# Redesigning a minibinder against a cytidyltransferase-like domain-containing protein

Target sequence: MKTVMVFGTFDGIHEGHRAMLKEARSLGDRLIVVVAQDHIIEHIKGELPRVNLLKRFEHLQRKDYVDEVVIGDSELGVWHIVRSRKPNLIAVGHDQQALHENLLDHYGELGCRPELVLLSHYEVSKERTYPRY

Starting binder: QKKEYEKEEDKERALKILKQIAKSFAEQAVDEGYNYNDEEAIEMAKIYFDQLKKLYREYVGDDGDEDDEKEFKKKLSVEETIEIFKELQ

Here is the predicted structure of the unmutated complex.
């Protein structure tokens, strides 16, 4: 069983999110979505999400192409969820360079060797929002 | 009518998801290798319980009331949160 893990805020799920998640799911047999906690989003973006953690979790859990939803770590850069779940592959969004760099900096500490794959860039409508583009 | 019935069903689903979130919080604490003494475990459980209550309150919105808060406490309490922490150790 090839487990794929993807990270994001998912503050309002739109067509760009759905396309990205479907691509990630196609890379393996099981997709785990790691959804960021509200305070992490506030730290990164300077404001709380418009859709809180409970709603974001619920919206993701309903998607047929999402096999499991888990909560992101309470601190940036600790990677507990990766060490615990030991995914085969981590799919990285086009605009998640900071996450990708931090993951590489800690790669030797993960206790597993997930393949890192860069996902396609998805545009929805006229907005360049997901994941914050 | 349908909106009210859907709200009741959504509240029950939200409470189930909050238990999943509580378990995730406890698993993160254990995965960090943190050994809680009794006082620290209780304080962490209170912090997580307050986060869960805030999430529920925001979910029910401005028309939430004392009955919604009582229902939350019936389904998920500070004591239950502490027990989830203990079960994972």
């Amino acid at each position: 069983m090839k487990t794929v893990m993807v990270f994001g805020t998912f503050d309002g799920i739109h067509e760009g999110h759905r396309a990205m998640l479907k691509e990630a799911r196609s890379l393996g047999d099981r997709l785990i979505v790691v959804v960021a906690q509200d305070h992490i989003i506030e730290h990164i973006k300077g404001e709380l999400p418009r859709v809180n953690l409970l709603k974001r979790f619920e919206h993701l859990q309903r998607k047929d192409y999402v096999d499991e939803v888990v909560i992101g770590d309470s601190e940036l850069g600790v990677w507990h969820i990766v060490r615990s779940r030991k995914p085969n592959l981590i799919a990285v969004g086009h605009d998640q360079q900071a996450l990708h760099e931090n993951l590489l900096d800690h790669y030797g500490e993960l206790g597993c060797r997930p393949e890192l794959v860069l996902l396609s860039h998805y545009e929805v409508s006229k907005e360049r929002t997901y994941p914050r583009y | 009518q349908k909106k009210e019935y859907e709200k009741e069903e959504d509240k029950e689903r939200a409470l189930k998801i909050l238990k999943q979130i509580a378990k995730s919080f406890a698993e993160q604490a254990v995965d960090e290798g943190y050994n809680y003494n009794d006082e620290e475990a209780i304080e962490m459980a209170k912090i997580y319980f307050d986060q869960l209550k805030k999430l529920y309150r925001e979910y029910v919105g401005d028309d939430g009331d004392e009955d919604d808060e009582k229902e939350f406490k019936k389904k998920l309490s500070v004591e239950e949160t502490i027990e989830i922490f203990k079960e994972l150790q």

All structures and outcomes here were computed, and none was measured in an experiment.

## Design 1: Q20I, S24Q, G61E

In the starting binder, the first reference, Gln20 lay against target Phe57 and hydrogen-bonded to target Gln61. Ser24 touched target Ile71, and Gly61 had no lasting contact.

With Q20I, S24Q and G61E, predicted binding was stronger, and this design became the reference. Gln24 lay against target Val70 and Ile71 and hydrogen-bonded to the latter's backbone, while Ile20 only grazed its neighbors. Glutamine's reach to the strand backbone may explain the gain, though no change was tested alone.

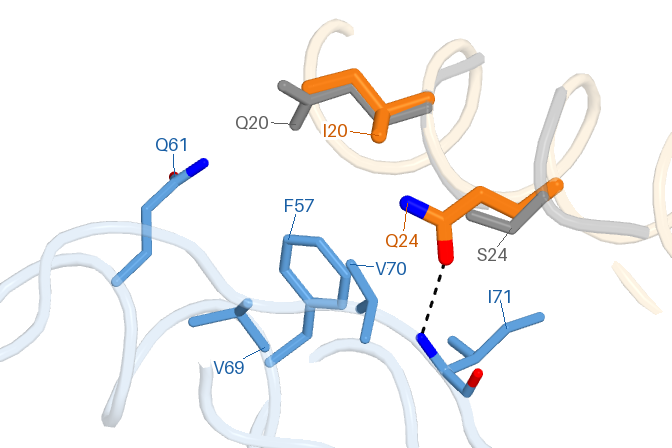
S24Q and Q20I, with old side chains gray, new ones orange, and target Phe57, Gln61, Val70 and Ile71 blue. Dashes in these pictures mark polar contacts in a single prediction; the text counts only contacts that most of the models share.

## Design 2: D31Y, E87S

Binder Asp31, on the first helix, touched target His80; Glu87, on the fourth, had no stable partner.

The binder bearing D31Y and E87S was predicted to engage the target more tightly than the reference, and replaced it. Tyr31 rested against target His80 and Arg83 and hydrogen-bonded to the arginine. Since Ser87 made no lasting contact, tyrosine's broad ring and hydroxyl seemed the likelier contributors.

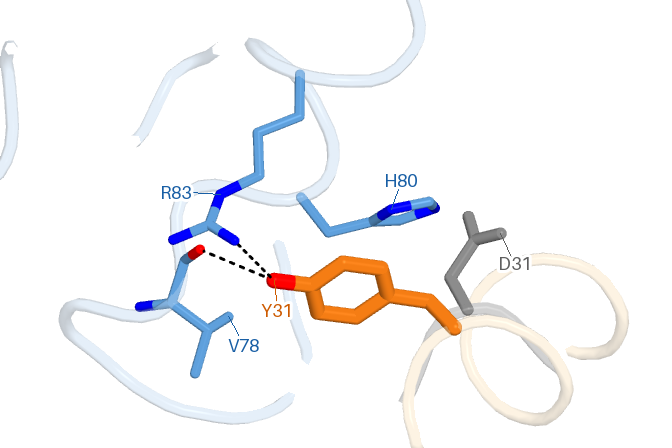
D31Y beside target Val78, His80 and Arg83.

## Design 3: F25Y, Q28N, E58K

Binder Phe25 touched target Ile71. Gln28 hydrogen-bonded to target Gln37 and the Gly72 backbone, and binder Glu58 to target Asn52.

Modeling suggested that F25Y, Q28N and E58K greatly loosened binding relative to the reference. No reliable complex emerged. The shorter asparagine might have fallen short of glutamine's partners, but any of the changes could have contributed.

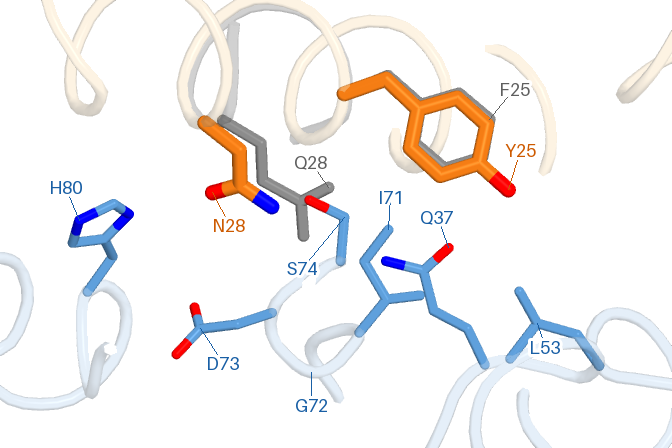
Q28N and F25Y near target Gln37, Ile71, Gly72 and Asp73.

## Design 4: E27D, Y59F

Binder Glu27 brushed target His80. Tyr59, on the second helix, lay against target Leu54, Lys55 and Glu58, hydrogen-bonding to that glutamate.

For E27D with Y59F, predicted affinity was lower than the reference's. Phe59 kept the packing but lacked the hydroxyl for the hydrogen bond, a plausible cause, although Asp27 also lost its faint contact.

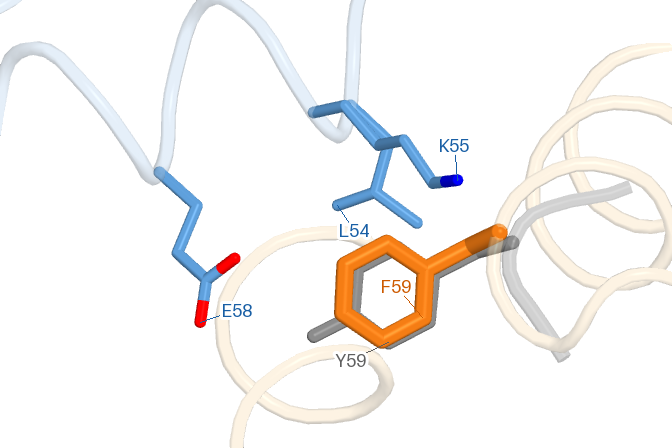
Y59F beside target Leu54, Lys55 and Glu58.

## Design 5: I20Y, Q24F, Q28R

Binder Ile20 grazed target Phe57 and Gln61, while Gln24 and Gln28 hydrogen-bonded to the target backbone at Ile71 and Gly72.

After I20Y, Q24F and Q28R, the binder was expected to hold on far more loosely than the reference. Its placement was uncertain. Phenylalanine's side chain cannot replace glutamine's hydrogen bond, and three bulkier residues may have crowded the interface.

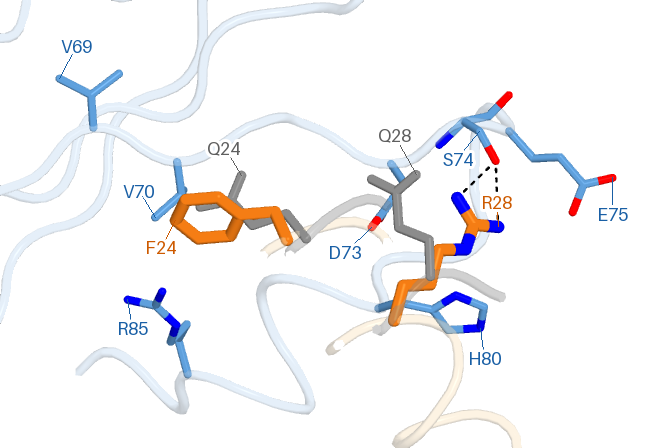
Q28R and Q24F near target Val70, Asp73, Glu75 and His80.

## Design 6: F25Y, Y56R

Binder Phe25 leaned on target Ile71, and Tyr56 lightly touched target Leu54.

With F25Y and Y56R, predicted binding suffered badly against the reference. There was no trustworthy structure to explain why, though placing a hydroxyl and a charge near nonpolar residues may have been costly.

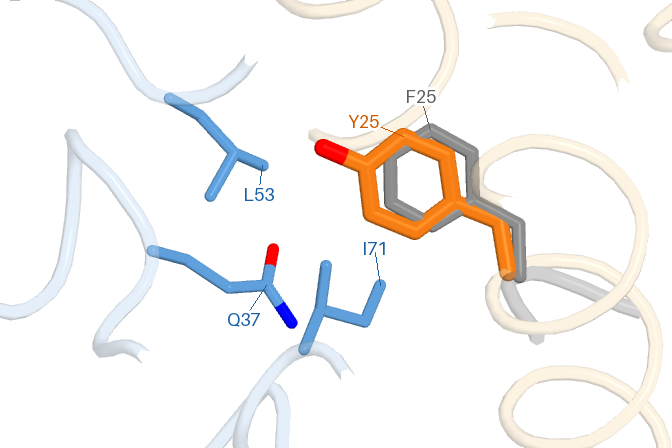
F25Y beside target Gln37, Leu53 and Ile71.

## Design 7: E32K, Y48N

Binder Glu32 hydrogen-bonded to Ser74 in a target loop; Tyr48 had no persistent target contact.

In the E32K and Y48N variant, modeled binding was stronger than in the reference, and both changes were kept. Lys32 formed a salt bridge with target Glu75, while Asn48 stayed unengaged. A positive charge probably suited this acidic loop, which also carries Asp73, though the pair was not separated.

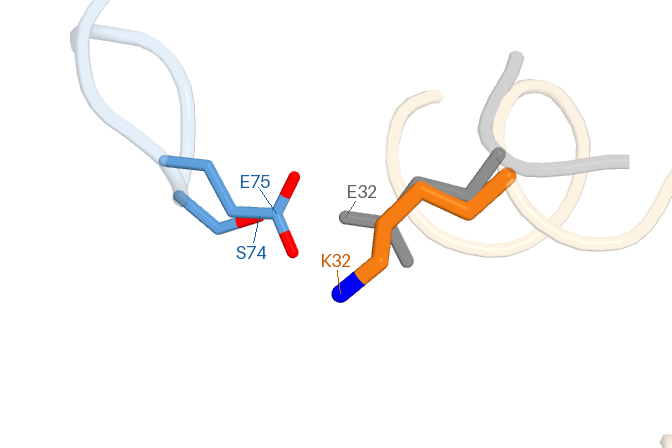
E32K beside target Ser74 and Glu75.

## Design 8: I21Q, Q24M, Y56H

Binder Ile21 nestled among target Leu53, Phe57 and Ile71. Gln24 bonded to the target strand, and Tyr56 skimmed target Leu54.

The binder carrying I21Q, Q24M and Y56H was predicted to engage far less tightly than the reference. It could not be placed reliably. Plausibly, the chemistry was reversed: a polar amide faced a greasy patch, and methionine faced a backbone needing a hydrogen-bond partner.

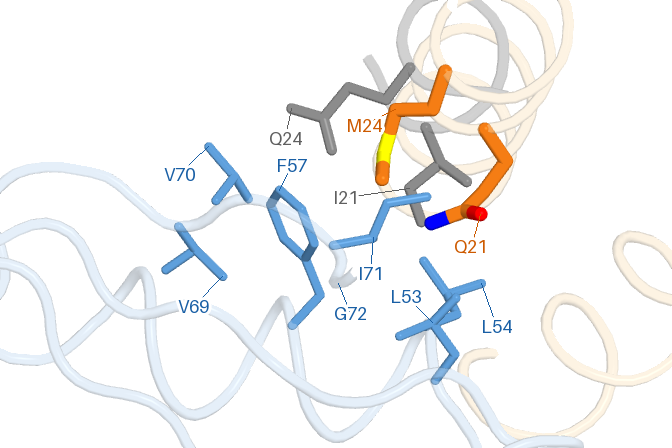
Q24M and I21Q laid onto the earlier design's pose, near target Leu53, Phe57, Val70 and Ile71.

## Design 9: R13K, L18Q, I20L

Binder Arg13 formed a salt bridge with target Glu58, Leu18 touched target Leu54, and Ile20 brushed target Phe57 and Gln61.

The model indicated that R13K, L18Q and I20L loosened binding sharply versus the reference. No dependable arrangement was found. Lysine preserves the charge, so losing Leu18's nonpolar contact was a reasonable but unproven suspect.

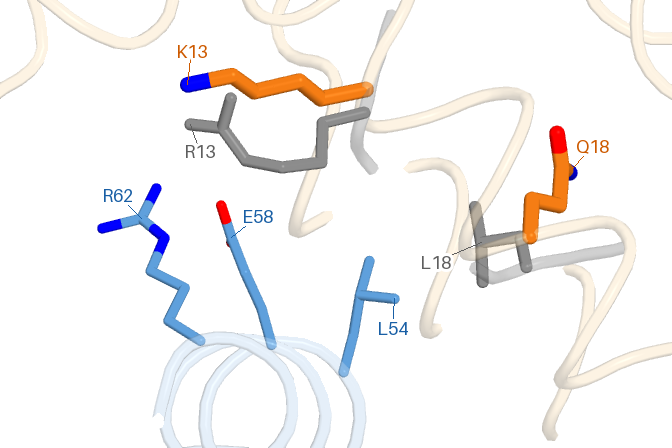
R13K and L18Q near target Leu54, Glu58 and Arg62.

## Design 10: R13E, F25S

Binder Arg13 paired with target Glu58 while sitting near target Arg62; Phe25 rested on target Ile71.

Computed affinity for R13E with F25S was lower than the reference's. Glu13 only skimmed target Glu58 and Gln61, and Ser25 scarcely reached target Ile71. Replacing a salt bridge with like charges probably hurt; serine's share was unclear.

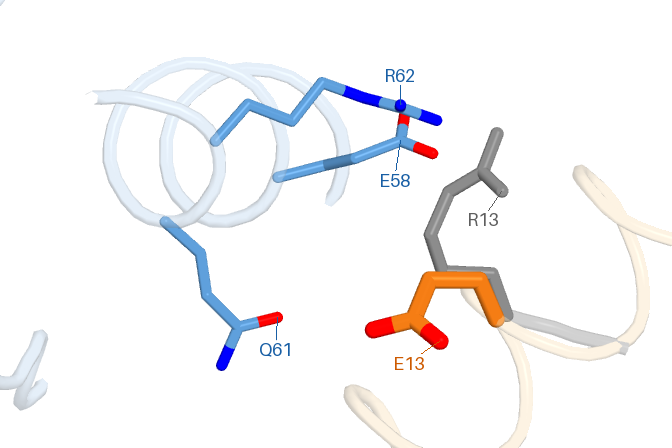
R13E beside target Glu58, Gln61 and Arg62.

## Design 11: I17G, I21M, Y59H

Binder Ile17 sat against target Leu54, Phe57, Glu58 and Gln61. Ile21 filled the adjoining nonpolar patch, and Tyr59 hydrogen-bonded to target Glu58.

After I17G, I21M and Y59H, the predicted hold was much looser than the reference's. Met21 kept its neighbors, but Gly17 merely grazed target Phe57, and His59 lost target Glu58. Glycine probably left a gap and may have destabilized the helix.

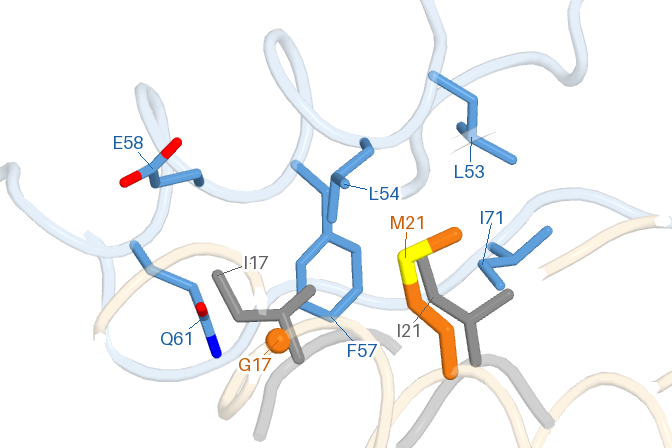
I21M and I17G near target Leu53, Leu54, Phe57 and Ile71.

## Design 12: I20F, Q24Y

Binder Ile20 made glancing contact with target Phe57 and Gln61, while Gln24 lay along target Val70 and Ile71.

Under I20F and Q24Y, predicted binding fell far below the reference's. The binding geometry was unresolved. As in design 5, aromatic rings here may have crowded the surface and sacrificed the backbone hydrogen bond.

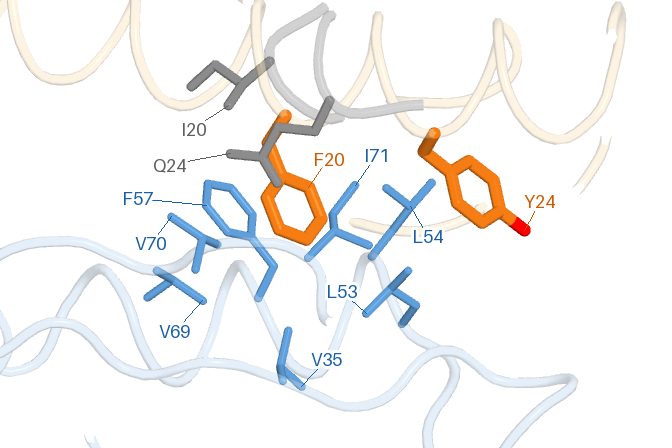
I20F and Q24Y near target Phe57, Val69, Val70 and Ile71.

## Design 13: I17T, L18Y, Q24D

Binder Ile17 and Leu18 both touched target Leu54, and Gln24 bonded to the backbone of target Ile71.

In the I17T, L18Y and Q24D variant, computed binding was far weaker than in the reference. No credible complex formed in the model. Threonine offers less nonpolar surface, tyrosine needs more room, and aspartate is shorter than glutamine and charged, so each could have contributed.

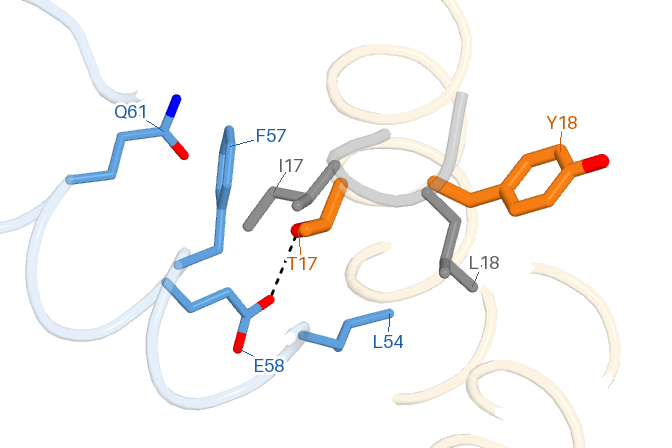
I17T and L18Y near target Leu54, Phe57, Glu58 and Gln61.

## Design 14: I20L, L55I

Binder Ile20 skimmed target Phe57 and Gln61. Leu55 lay against target Asn52, Leu53 and Leu54, its backbone hydrogen-bonding to the asparagine.

The binder bearing I20L and L55I was predicted to engage much less tightly than the reference. Leu20 remained marginal, but Ile55 kept only target Leu54, and several first-helix contacts disappeared. Branching closer to the backbone at position 55 may have disturbed the fit despite unchanged size.

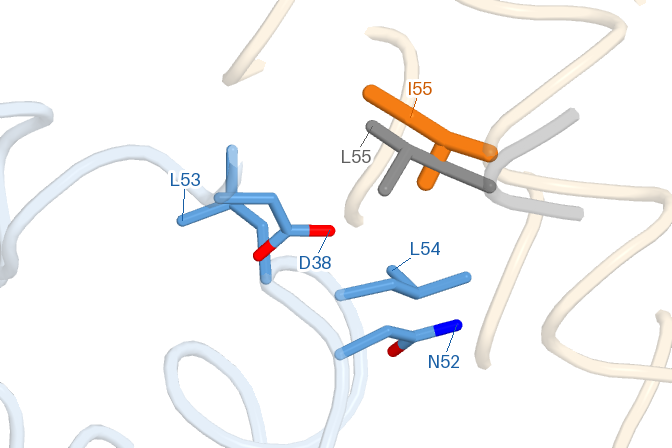
L55I beside target Asn52, Leu53 and Leu54.

## Design 15: I17L, F25Y

Binder Ile17 spanned the target helix from Leu54 to Gln61, and Phe25 met target Ile71.

The modeled complex suggested that I17L and F25Y greatly loosened binding versus the reference. Leu17 lost target Gln61, Tyr25 kept target Ile71, and some packing elsewhere slipped. These modest shifts did not fully explain so large a drop.

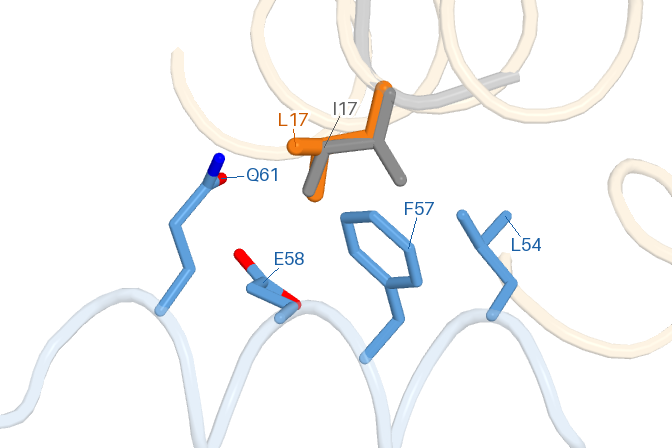
I17L beside target Leu54, Phe57, Glu58 and Gln61.

## Design 16: I17V, L55P, E58I

Binder Ile17 rested on the target helix, while binder Leu55 and Glu58 both hydrogen-bonded to target Asn52.

Predicted affinity with I17V, L55P and E58I was far lower than the reference's. The binder's position was unreliable. Proline may have distorted the second helix, while the other changes removed nonpolar bulk and a hydrogen-bonding group.

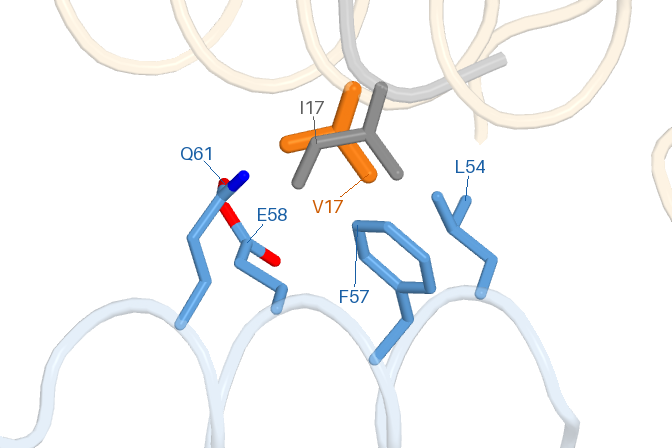
I17V beside target Leu54, Phe57, Glu58 and Gln61.

## Design 17: F25Q, M44I, G64Y

Binder Phe25 touched target Ile71; Met44 and the loop residue Gly64 had no sustained target contact.

After F25Q, M44I and G64Y, the binder was expected to hold on more tightly than the reference, and all three were kept. Gln25 only brushed target Gln37 and Ile71, and the other two remained unengaged. Binder Tyr31 regained packing against target Arg83, while binder Leu55 lost its backbone hydrogen bond. The contacts did not clearly explain the gain.

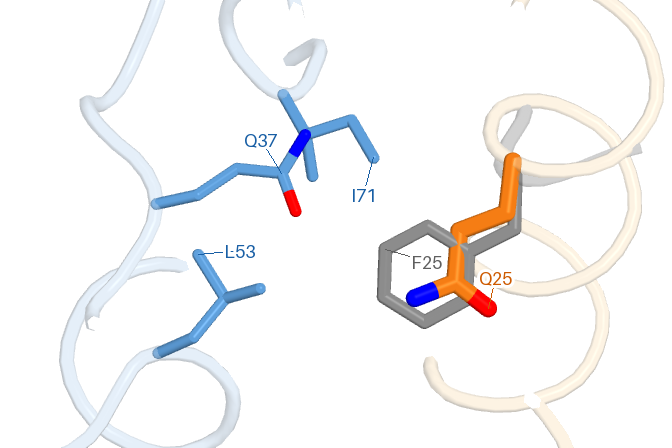
F25Q beside target Gln37, Leu53 and Ile71.

## What this target wants from a binder

Design 17 was the best overall, with predicted binding far better than at the start. It combined the changes of designs 1, 2, 7 and 17.

Final binder: QKKEYEKEEDKERALKILKIIAKQQAEQAVYKGYNYNDEEAIEIAKINFDQLKKLYREYVEDDYDEDDEKEFKKKLSVEETIEIFKSLQ

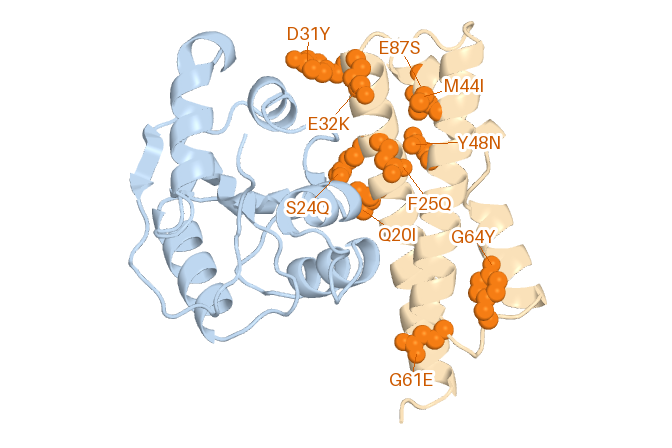
The whole final complex, with the target pale blue, the binder pale orange, and side chains differing from the start as orange spheres.

The predictions favored a closely fitted nonpolar center, with binder Ala14, Ile17, Leu18, Ile21 and Leu55 covering target Leu53, Leu54, Phe57 and Ile71.

Around it, they favored glutamines at binder positions 24 and 28 to bond with the target strand's backbone, Tyr31 against target His80 and Arg83, and binder Glu58 bonded to target Asn52. Binder Arg13 and Tyr59 supplied a positive charge and a hydroxyl for target Glu58, and Lys32 paired with target Glu75. Binder Glu61, initially unengaged, formed a salt bridge with target Lys55 in the final model.

The predictions disfavored designs that shrank, reshaped or added polarity to the center, replaced either strand-binding glutamine, reversed the charge at binder position 13, or removed Tyr59's hydroxyl. Binder position 25 did not require a ring, and every design with tyrosine there fared far worse. Because changes always came in groups, these preferences remain inferences.